Redesigning a small binder against the lipopolysaccharide export protein LptC

The surface covered by this binder is mostly a strand edge on the target, flanked by greasy and aromatic side chains, with a few polar and charged groups around it. The target is LptC from Pasteurellaceae, part of the machinery that moves lipopolysaccharide to the bacterial outer membrane. The binder is a minibinder of 69 residues. Structures and changes in binding alike are predicted here, not measured.

Target sequence: MALSDKIEHYTVNEQTLFTAPLVYLYPTTSNEKEQNPNQNVDFFSTQNWKLSANQARLTKDQILYLEGNVVVQSLTSDSRLQRIETESAVVNLKTQDMTSETQVKIKGKNFSSTGLKLVGNLRQQVATLKEQVKTYYEVSKQ
Starting binder sequence: SERPIPISSEYGLFSIFMDKDGKIVAAIGENMDDEIREYLEKYGKIPEEEKEKFAKEFLEFLKKKKESQ

Folding the sequences together gives this model.
């Protein structure tokens, strides 16, 4: 029997629990049309992310709580932020705001950083580490 | 609306998120892979009245995927 013939979730308190989840964030589209500020719809409309963790808890308000081996990986080539790793994170799926209160490693195109306490936004590719920040820049020689 | 579409199947739990125009903006799943991601990418805007049909089609896709020949 299907979970009833309806599309419903079964959760206590309207939360859904996932084991070993994988999340894809597709490019978002606004109702307002735009020109591109910087050129491009590809940059604006194709920022794709893959998130994985040992467990996730999803609320009715589209807040995703990720625990254990949290990896956020850009699927867009040439992205400024490429990868974020932490042990615990919260992602708002509507705004793509992300926070973490634990140790965070960030890999970007030409840098890497570690620190505690992340506040960032995946759609805008911005991230700030609030404490114990160490940043390493990659230098090409030739 | 902004409710995710929950899908419970023998292939695992999924939740599919759409914006107000019915475009898929996120998907989470326990056995998610690139084939499922690509299947979902093929949909354009899904009107409210077609969301149940979408869910039934997705369930059928998952069933066929589990039965793969």
């Amino acid at each position: 029997m299907a979970l009833s013939d309806k599309i419903e979730h079964y959760t206590v308190n309207e939360q859904t629990l996932f084991t070993a989840p994988l999340v894809y964030l597709y490019p978002t589209t606004s109702n307002e049309k735009e020109q591109n500020p910087n050129q491009n719809v590809d940059f604006f409309s194709t920022q794709n992310w893959k998130l994985s963790a040992n467990q996730a808890r999803l609320t009715k308000d589209q807040i995703l709580y990720l625990e254990g081996n949290v990896v956020v990986q850009s699927l867009t080539s040439d992205s400024r932020l490429q990868r974020i790793e932490t042990e615990s994170a919260v992602v708002n799926l509507k705004t793509q705001d992300m926070t973490s209160e634990t140790q965070v490693k960030i890999k970007g195109k030409n840098f890497s950083s570690t620190g505690l306490k992340l506040v960032g936004n995946l759609r805008q590719q911005v991230a700030t580490l609030k404490e114990q920040v160490k940043t390493y820049y990659e230098v090409s020689k030739q | 609306s902004e409710r995710p579409i929950p899908i419970s199947s023998e292939y695992g739990l999924f939740s599919i998120f759409m914006d107000k125009d019915g475009k898929i903006v996120a998907a989470i799943g326990e056995n998610m892979d690139d084939e499922i991601r690509e299947y979902l990418e093929k949909y354009g805007k899904i009107p409210e009245e077609e969301k149940e049909k979408f869910a039934k089609e997705f369930l059928e896709f998952l069933k066929k995927k589990k039965e793969s020949q």

In the starting model, the binder's third strand runs along the target's Leu22 to Tyr26, joined by backbone hydrogen bonds from Val25, Ala27 and Gly29. Binder Leu13 and Ile28 rest on the target's Phe18, while the binder's first helix sits by the target's Tyr24 and Tyr26. Every mutation below is in the binder. A variant is carried forward only when it is predicted to bind better; otherwise the next one starts from the same best design so far.

The first variant has aspartate in place of Gly29 and phenylalanine in place of Glu30. Gly29 pairs through its backbone with the target's Leu22; Glu30, in the next loop, lies against Phe18 and its side chain hydrogen-bonds to the backbone of Thr19. Once this variant is considered, binding to the target is expected to decrease sharply relative to the best design so far. The model gives no trustworthy placement, so new contacts cannot be read. Losing the acid beside Thr19 may contribute, but the two mutations are not separated.

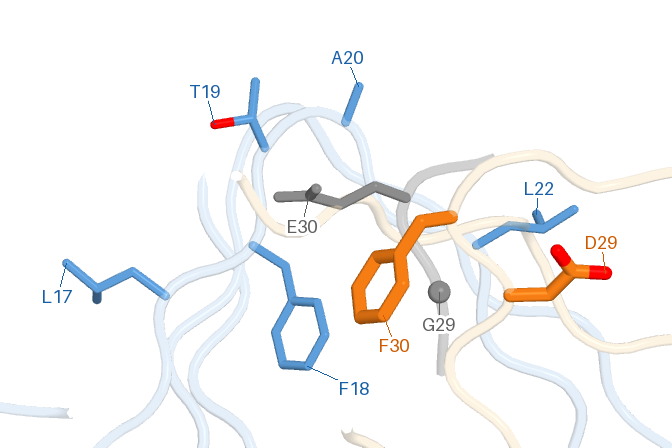
Phenylalanine in place of Glu30 and aspartate in place of Gly29, laid onto the earlier design's pose: old side chains gray, new ones orange, and the target's Leu17, Phe18, Thr19, Ala20 and Leu22 blue. Throughout, dashed lines are the polar contacts of just the one model drawn; the text goes by what most predictions agree on, which may be fewer bonds.

The next variant puts isoleucine in place of Val25 and alanine in place of Ile28, both on the third strand. Val25 pairs with the target's Tyr26 and touches Thr28; Ile28 reaches Phe18, Pro21, Val23 and Leu64. Modelled scoring against the target places the pair far below the best design so far. Ile25 keeps its contacts, whereas Ala28 keeps only Phe18 and Val23. The smaller side chain probably leaves greasy surface uncovered.

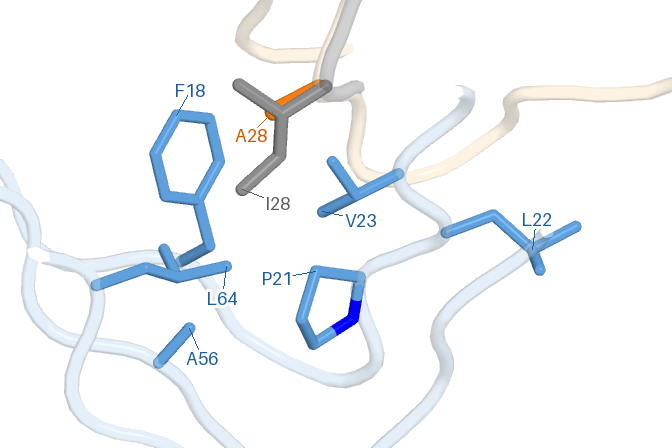
Alanine in place of Ile28, near the target's Phe18, Pro21, Leu22, Val23, Ala56 and Leu64.

Now tryptophan replaces both Ala27 and Glu30. Ala27 pairs through its backbone with the target's Tyr24, and Glu30 holds Thr19 and Phe18 as before. Predicted annotation for the double mutation: strongly affinity-reducing. No reliable placement emerges here either. Two bulky rings in place of a small residue and an acid may simply not fit, though neither is tested alone.

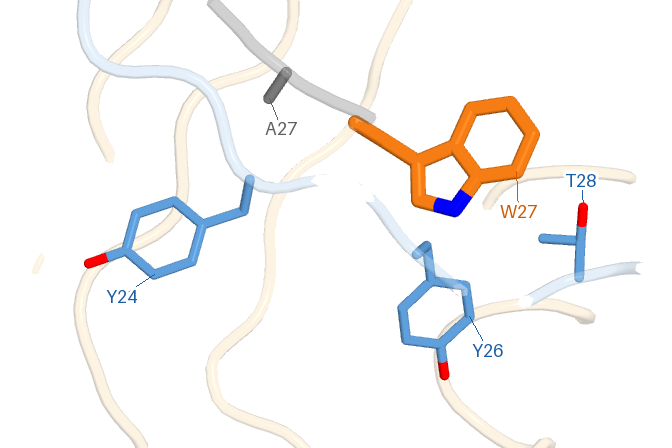
Tryptophan in place of Ala27, near the target's Tyr24, Tyr26 and Thr28.

Alanine in place of Ser8 and leucine in place of Ser15 come together next. Ser8, on the first strand, has no lasting contact with the target; Ser15, on the second, only grazes Phe18 and Leu58. Once this variant is considered, binding is expected to decrease sharply relative to the best design so far. Yet contacts are gained: Ala8 meets the target's Lys6 and Ile7, and Leu15 meets Thr16 and Phe18. The binder moves and Ile28 leaves Pro21, but the contacts don't really explain so large a loss.

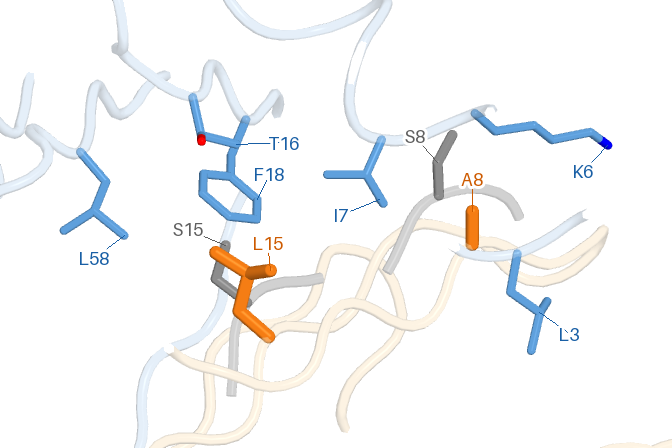
Leucine in place of Ser15 and alanine in place of Ser8, near the target's Leu3, Lys6, Ile7, Thr16, Phe18 and Leu58.

Another variant has leucine in place of Phe14 and tyrosine in place of Asp34. Phe14 scarcely meets the target's Phe18, while Asp34, on the first helix, hydrogen-bonds to Tyr24. Modelled scoring places this variant far below the best design so far. Neither new residue holds a contact, the binder shifts, and Val25 leaves Thr28, although Ala55 gains Leu3. Swapping a charged group for a ring beside Tyr24 may hurt.

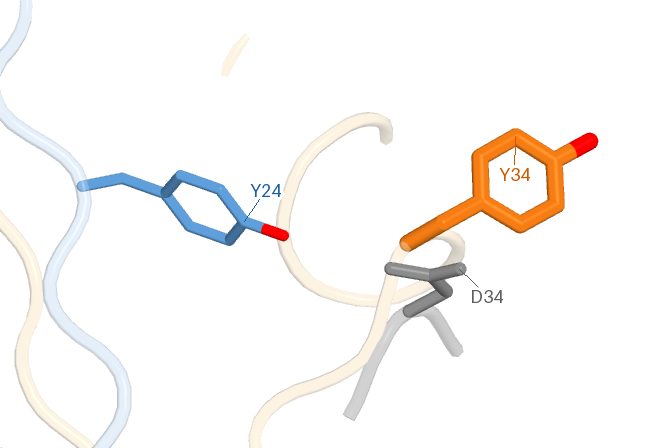
Tyrosine in place of Asp34, near the target's Tyr24.

Lysine in place of Glu30 is paired with aspartate in place of Glu41. Glu30 makes its usual contacts with Phe18 and Thr19; Glu41, on the first helix, lies along the target's Tyr26. Predicted annotation for the pair: strongly affinity-reducing. The placement is too uncertain to read contacts from. Lysine reverses the charge at position 30, and aspartate is shorter than glutamate; either could matter.

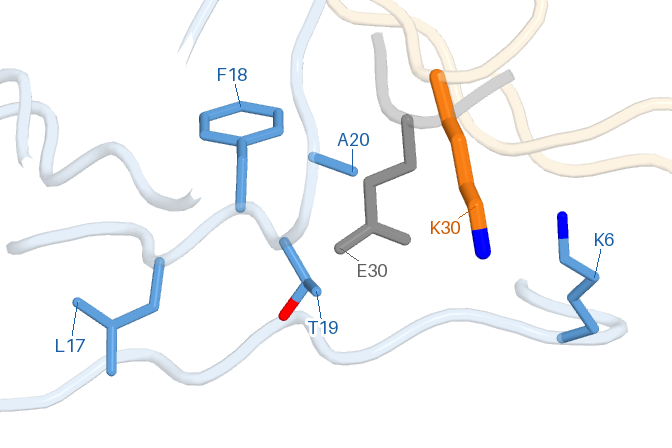
Lysine in place of Glu30, near the target's Lys6, Leu17, Phe18, Thr19 and Ala20.

Valine in place of Asp33 is a single mutation in the loop before the first helix, where the aspartate just brushes the target's Tyr24. Once it is considered, binding is expected to stay level with the best design so far, which is kept. Val33 holds no contact. The binder shifts: Glu30 gains Thr19, while Asp34 loses Tyr24 and Arg37 loses Tyr26. The gain and losses may roughly cancel.

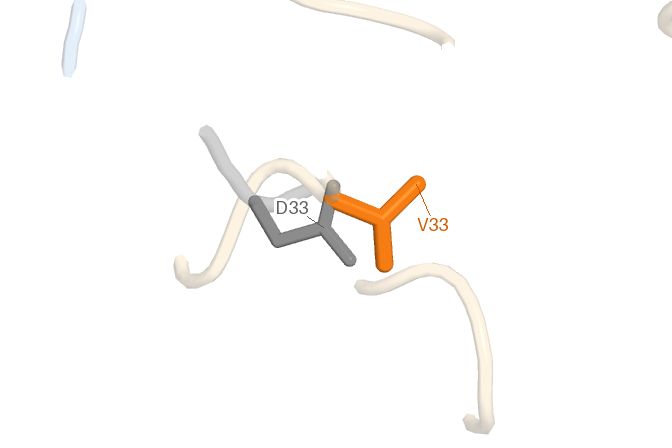
Valine in place of Asp33, with the old binder laid onto the new pose; no target residue is close enough to be drawn.

Isoleucine now replaces Ser15 alone, at the second-strand position that only grazes Phe18 and Leu58. Modelled scoring against the target places it above the best design so far, so Ile15 is carried forward. It rests on Thr16 and Phe18, and a greasy side chain probably suits Phe18 better than a small polar one. Leucine made the same contacts in a losing variant, but alongside the Ser8 mutation.

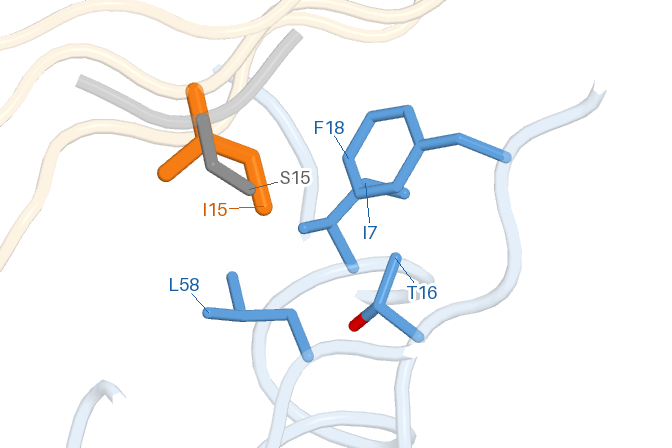
Isoleucine in place of Ser15, near the target's Ile7, Thr16, Phe18 and Leu58.

With Ile15 in place, leucine replaces Pro6 and threonine replaces Glu30. Pro6, on the first strand, lightly touches the target's Leu3, Ile7 and Glu8; Glu30 still holds Phe18 and Thr19. Predicted annotation for the pair: strongly affinity-reducing. Leu6 turns to Tyr10, and Thr30 only skims Phe18 and Ala20. Threonine is shorter and uncharged, so the lost bond to Thr19 may matter, but Leu6 shares the blame.

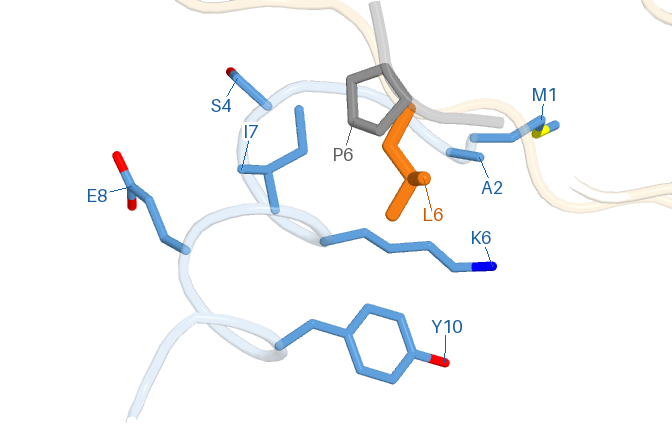
Leucine in place of Pro6, near the target's Met1, Ala2, Ser4, Lys6, Ile7, Glu8 and Tyr10.

Asparagine in place of Leu13 tests the second strand, where the leucine rests on the target's Phe18. Once this variant is considered, binding is expected to decrease relative to the best design so far. Asn13 makes only a faint contact with Phe18. A polar side chain is likely a poor partner for that ring.

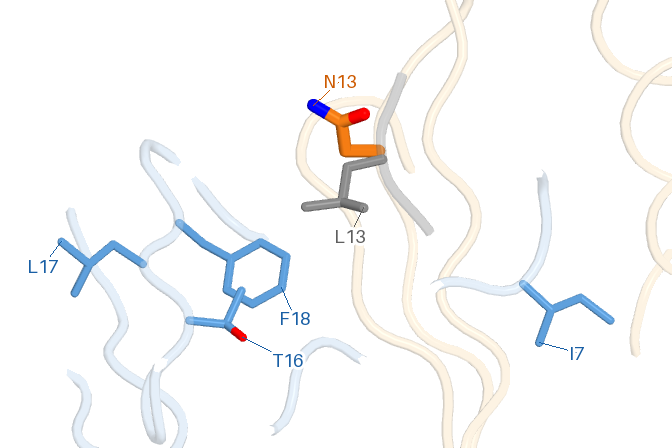
Asparagine in place of Leu13, near the target's Ile7, Thr16, Leu17 and Phe18.

Leucine in place of Pro6 is now tried alone, at the same light contacts with Leu3, Ile7 and Glu8. Modelled scoring places it far below the best design so far. The binder shifts and Leu6 keeps no lasting contact. Leucine is more flexible than proline, which may let this strand wander.

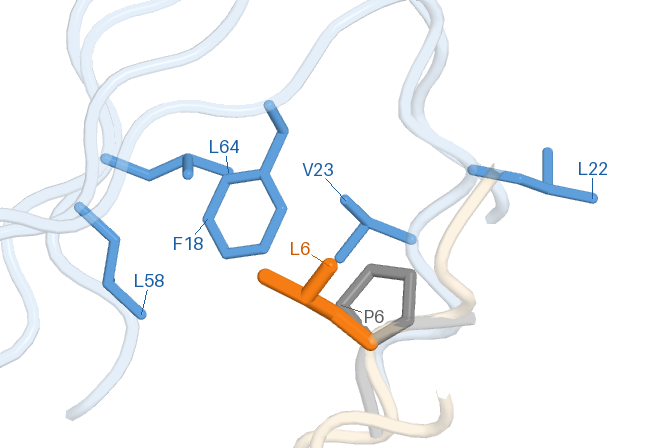
Leucine in place of Pro6, with the old binder laid onto the new pose, near the target's Phe18, Leu22, Val23, Leu58 and Leu64.

Leucine in place of Asp34 removes the acid that hydrogen-bonds to the target's Tyr24. Predicted annotation for this mutation: affinity-reducing. Leu34 still lies against Tyr24, and Pro6 gains Tyr10, but Val25 loses Thr28. Greasy contact probably doesn't replace the polar group here.

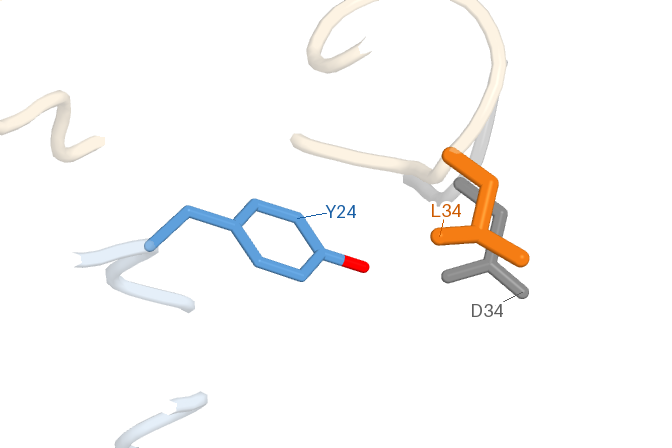
Leucine in place of Asp34, near the target's Tyr24.

Asparagine in place of Leu13 returns, joined by valine in place of Ile28. Leu13 rests on the target's Phe18; Ile28 covers Phe18, Pro21, Val23 and Leu64. Once the pair is considered, binding is expected to decrease relative to the best design so far. Asn13 has no lasting contact, Val28 keeps Phe18 and Val23, and Val25 loses Thr28. The polar Asn13, already unfavorable alone, is a likely contributor.

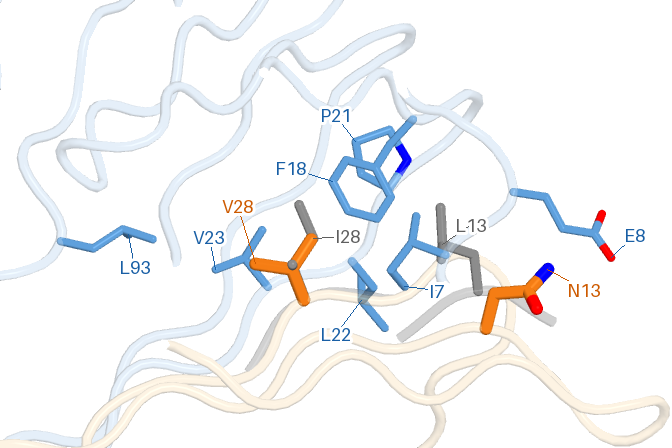
Valine in place of Ile28 and asparagine in place of Leu13, near the target's Ile7, Glu8, Phe18, Pro21, Leu22, Val23 and Leu93.

Valine replaces both Phe14 and Ile28 in the next variant. Phe14 has no lasting contact with the target, and Ile28 has the four just described. Modelled scoring places this variant above the best design so far, and both valines are carried forward with Ile15. Val14 still makes no contact; Val28 keeps Phe18 and Val23. Glu30 gains Thr19, and the backbone of Asp33 bonds to Tyr24 as Asp34 lets go. These new contacts may help, but the two mutations' shares are unknown.

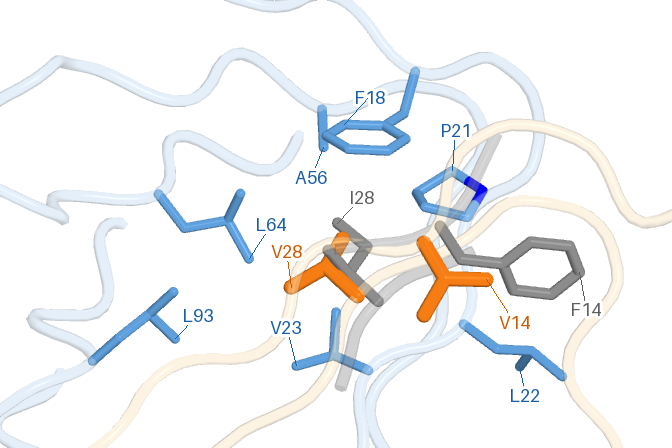
Valine in place of Ile28 and valine in place of Phe14, near the target's Phe18, Pro21, Leu22, Val23, Ala56, Leu64 and Leu93.

On this background, leucine replaces Pro6 and alanine replaces Ser8. Pro6 rests on the target's Ile7; Ser8 pairs with the backbone of Lys6 and hydrogen-bonds to Glu8. Predicted annotation for the pair: strongly affinity-reducing. The binder docks differently, with Leu6 on Phe18 and Val23 and paired with Leu22 and Tyr24, and Ala8 on Leu25 and paired with Tyr24 and Tyr26. Proline lacks the backbone NH that leucine has, so losing it may permit this other pairing.

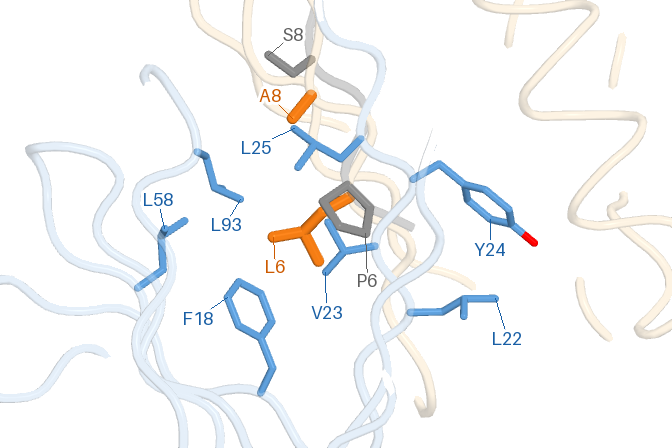
Leucine in place of Pro6 and alanine in place of Ser8, with the old binder laid onto the new pose, near the target's Phe18, Leu22, Val23, Tyr24, Leu25, Leu58 and Leu93.

Proline in place of Arg3 comes with threonine in place of Glu30. Arg3 has no lasting contact; Glu30 lies against the target's Phe18 and Thr19 and bonds to Thr19's backbone. Once this variant is considered, binding is expected to decrease sharply relative to the best design so far. Pro3 touches nothing, and Thr30 keeps only Phe18. The shorter, uncharged side chain probably costs the hold on Thr19.

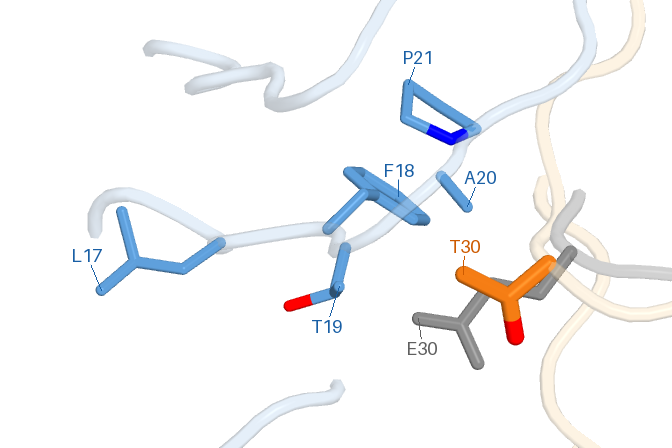
Threonine in place of Glu30, near the target's Leu17, Phe18, Thr19, Ala20 and Pro21.

Proline in place of Arg3 is next combined with leucine in place of Pro6, which rests on the target's Ile7. Modelled scoring places the pair far below the best design so far. Pro3 meets Ala20, while Leu6 meets Phe18 and Val23 and pairs with Leu22 and Tyr24 in a different docking. Losing proline's restraint at position 6 again offers a plausible reason.

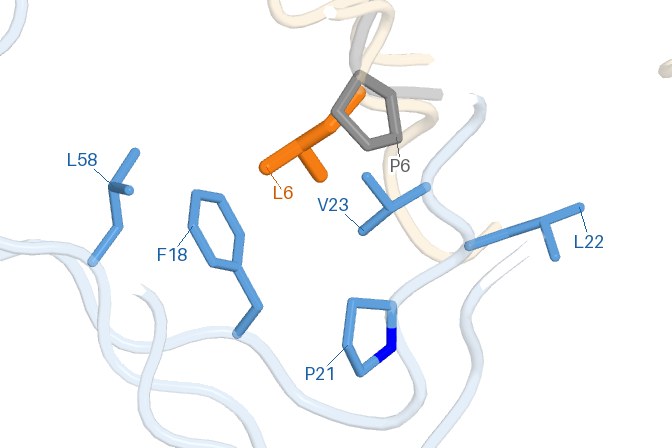
Leucine in place of Pro6, with the old binder laid onto the new pose, near the target's Phe18, Pro21, Leu22, Val23 and Leu58.

Threonine in place of Ile7 joins asparagine in place of Asp33. Ile7 lightly touches the target's Lys6, and Asp33 bonds to Tyr24 through its backbone. Predicted annotation for the pair: strongly affinity-reducing. Asn33 keeps its bond and Thr7 meets Asp5, but the binder shifts; Ile15 gains Ala2 and Glu30 leaves Thr19. Trading a greasy residue for a polar one at position 7 may unsettle the strand.

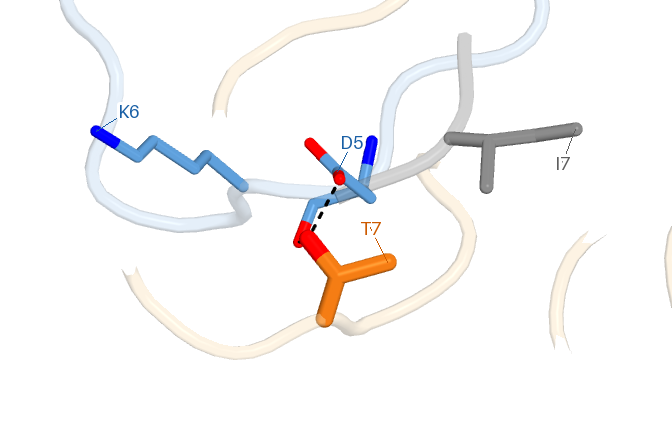
Threonine in place of Ile7, with the old binder laid onto the new pose, near the target's Asp5 and Lys6.

Asparagine in place of Glu10 changes a loop residue with no lasting contact with the target. Once it is considered, binding is expected to decrease sharply relative to the best design so far. Asn10 makes no contact either, but the binder shifts, Glu30 leaves Thr19 and Arg37 leaves Leu75. The mutation removes a charge, yet the contacts don't show why that should matter so much.

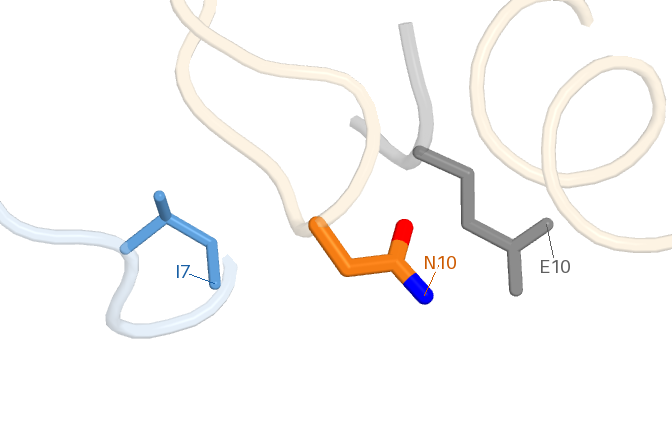
Asparagine in place of Glu10, near the target's Ile7.

The best design overall is therefore the starting binder with Val14, Ile15 and Val28, predicted to bind better than the start.

Final binder sequence: SERPIPISSEYGLVIIFMDKDGKIVAAVGENMDDEIREYLEKYGKIPEEEKEKFAKEFLEFLKKKKESQ

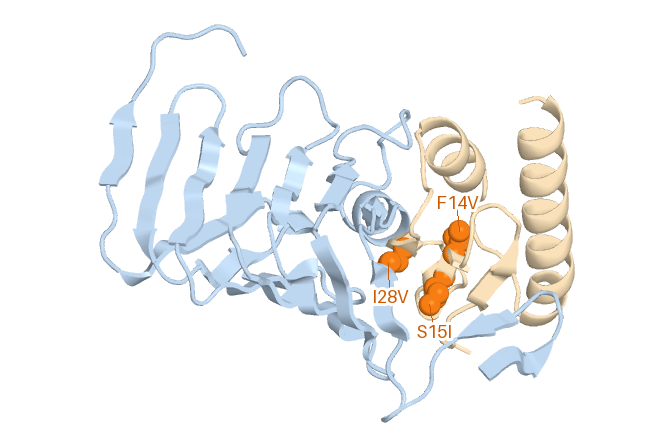
The whole final complex, target pale blue and binder pale orange, with the side chains that differ from the start as orange spheres.

Taken together, the predictions favor a binder that pairs its third strand with the target's Leu22 to Tyr26 and covers Phe18 with greasy side chains. Leucine suits position 13, where asparagine loses, and isoleucine suits position 15. Position 28 seems to want a medium-sized greasy residue: valine appears in the final design, while alanine loses in company with another mutation. Proline is best kept at position 6, since leucine loses alone and in every combination. Glutamate at position 30 looks valuable for reaching Thr19; phenylalanine, tryptophan, lysine and threonine all lose there, though never tested alone. Aspartate at position 34 is favored over leucine and, less certainly, tyrosine, even though its bond to Tyr24 is absent from the final model. Position 33 tolerates valine in the starting design. Glu10 is best left alone despite having no contact, and Ser8 and Ile7 deserve caution, as their mutations were tried only in pairs. Above all, the predictions advise against polar groups facing Phe18 and against changes that let the first strand slide.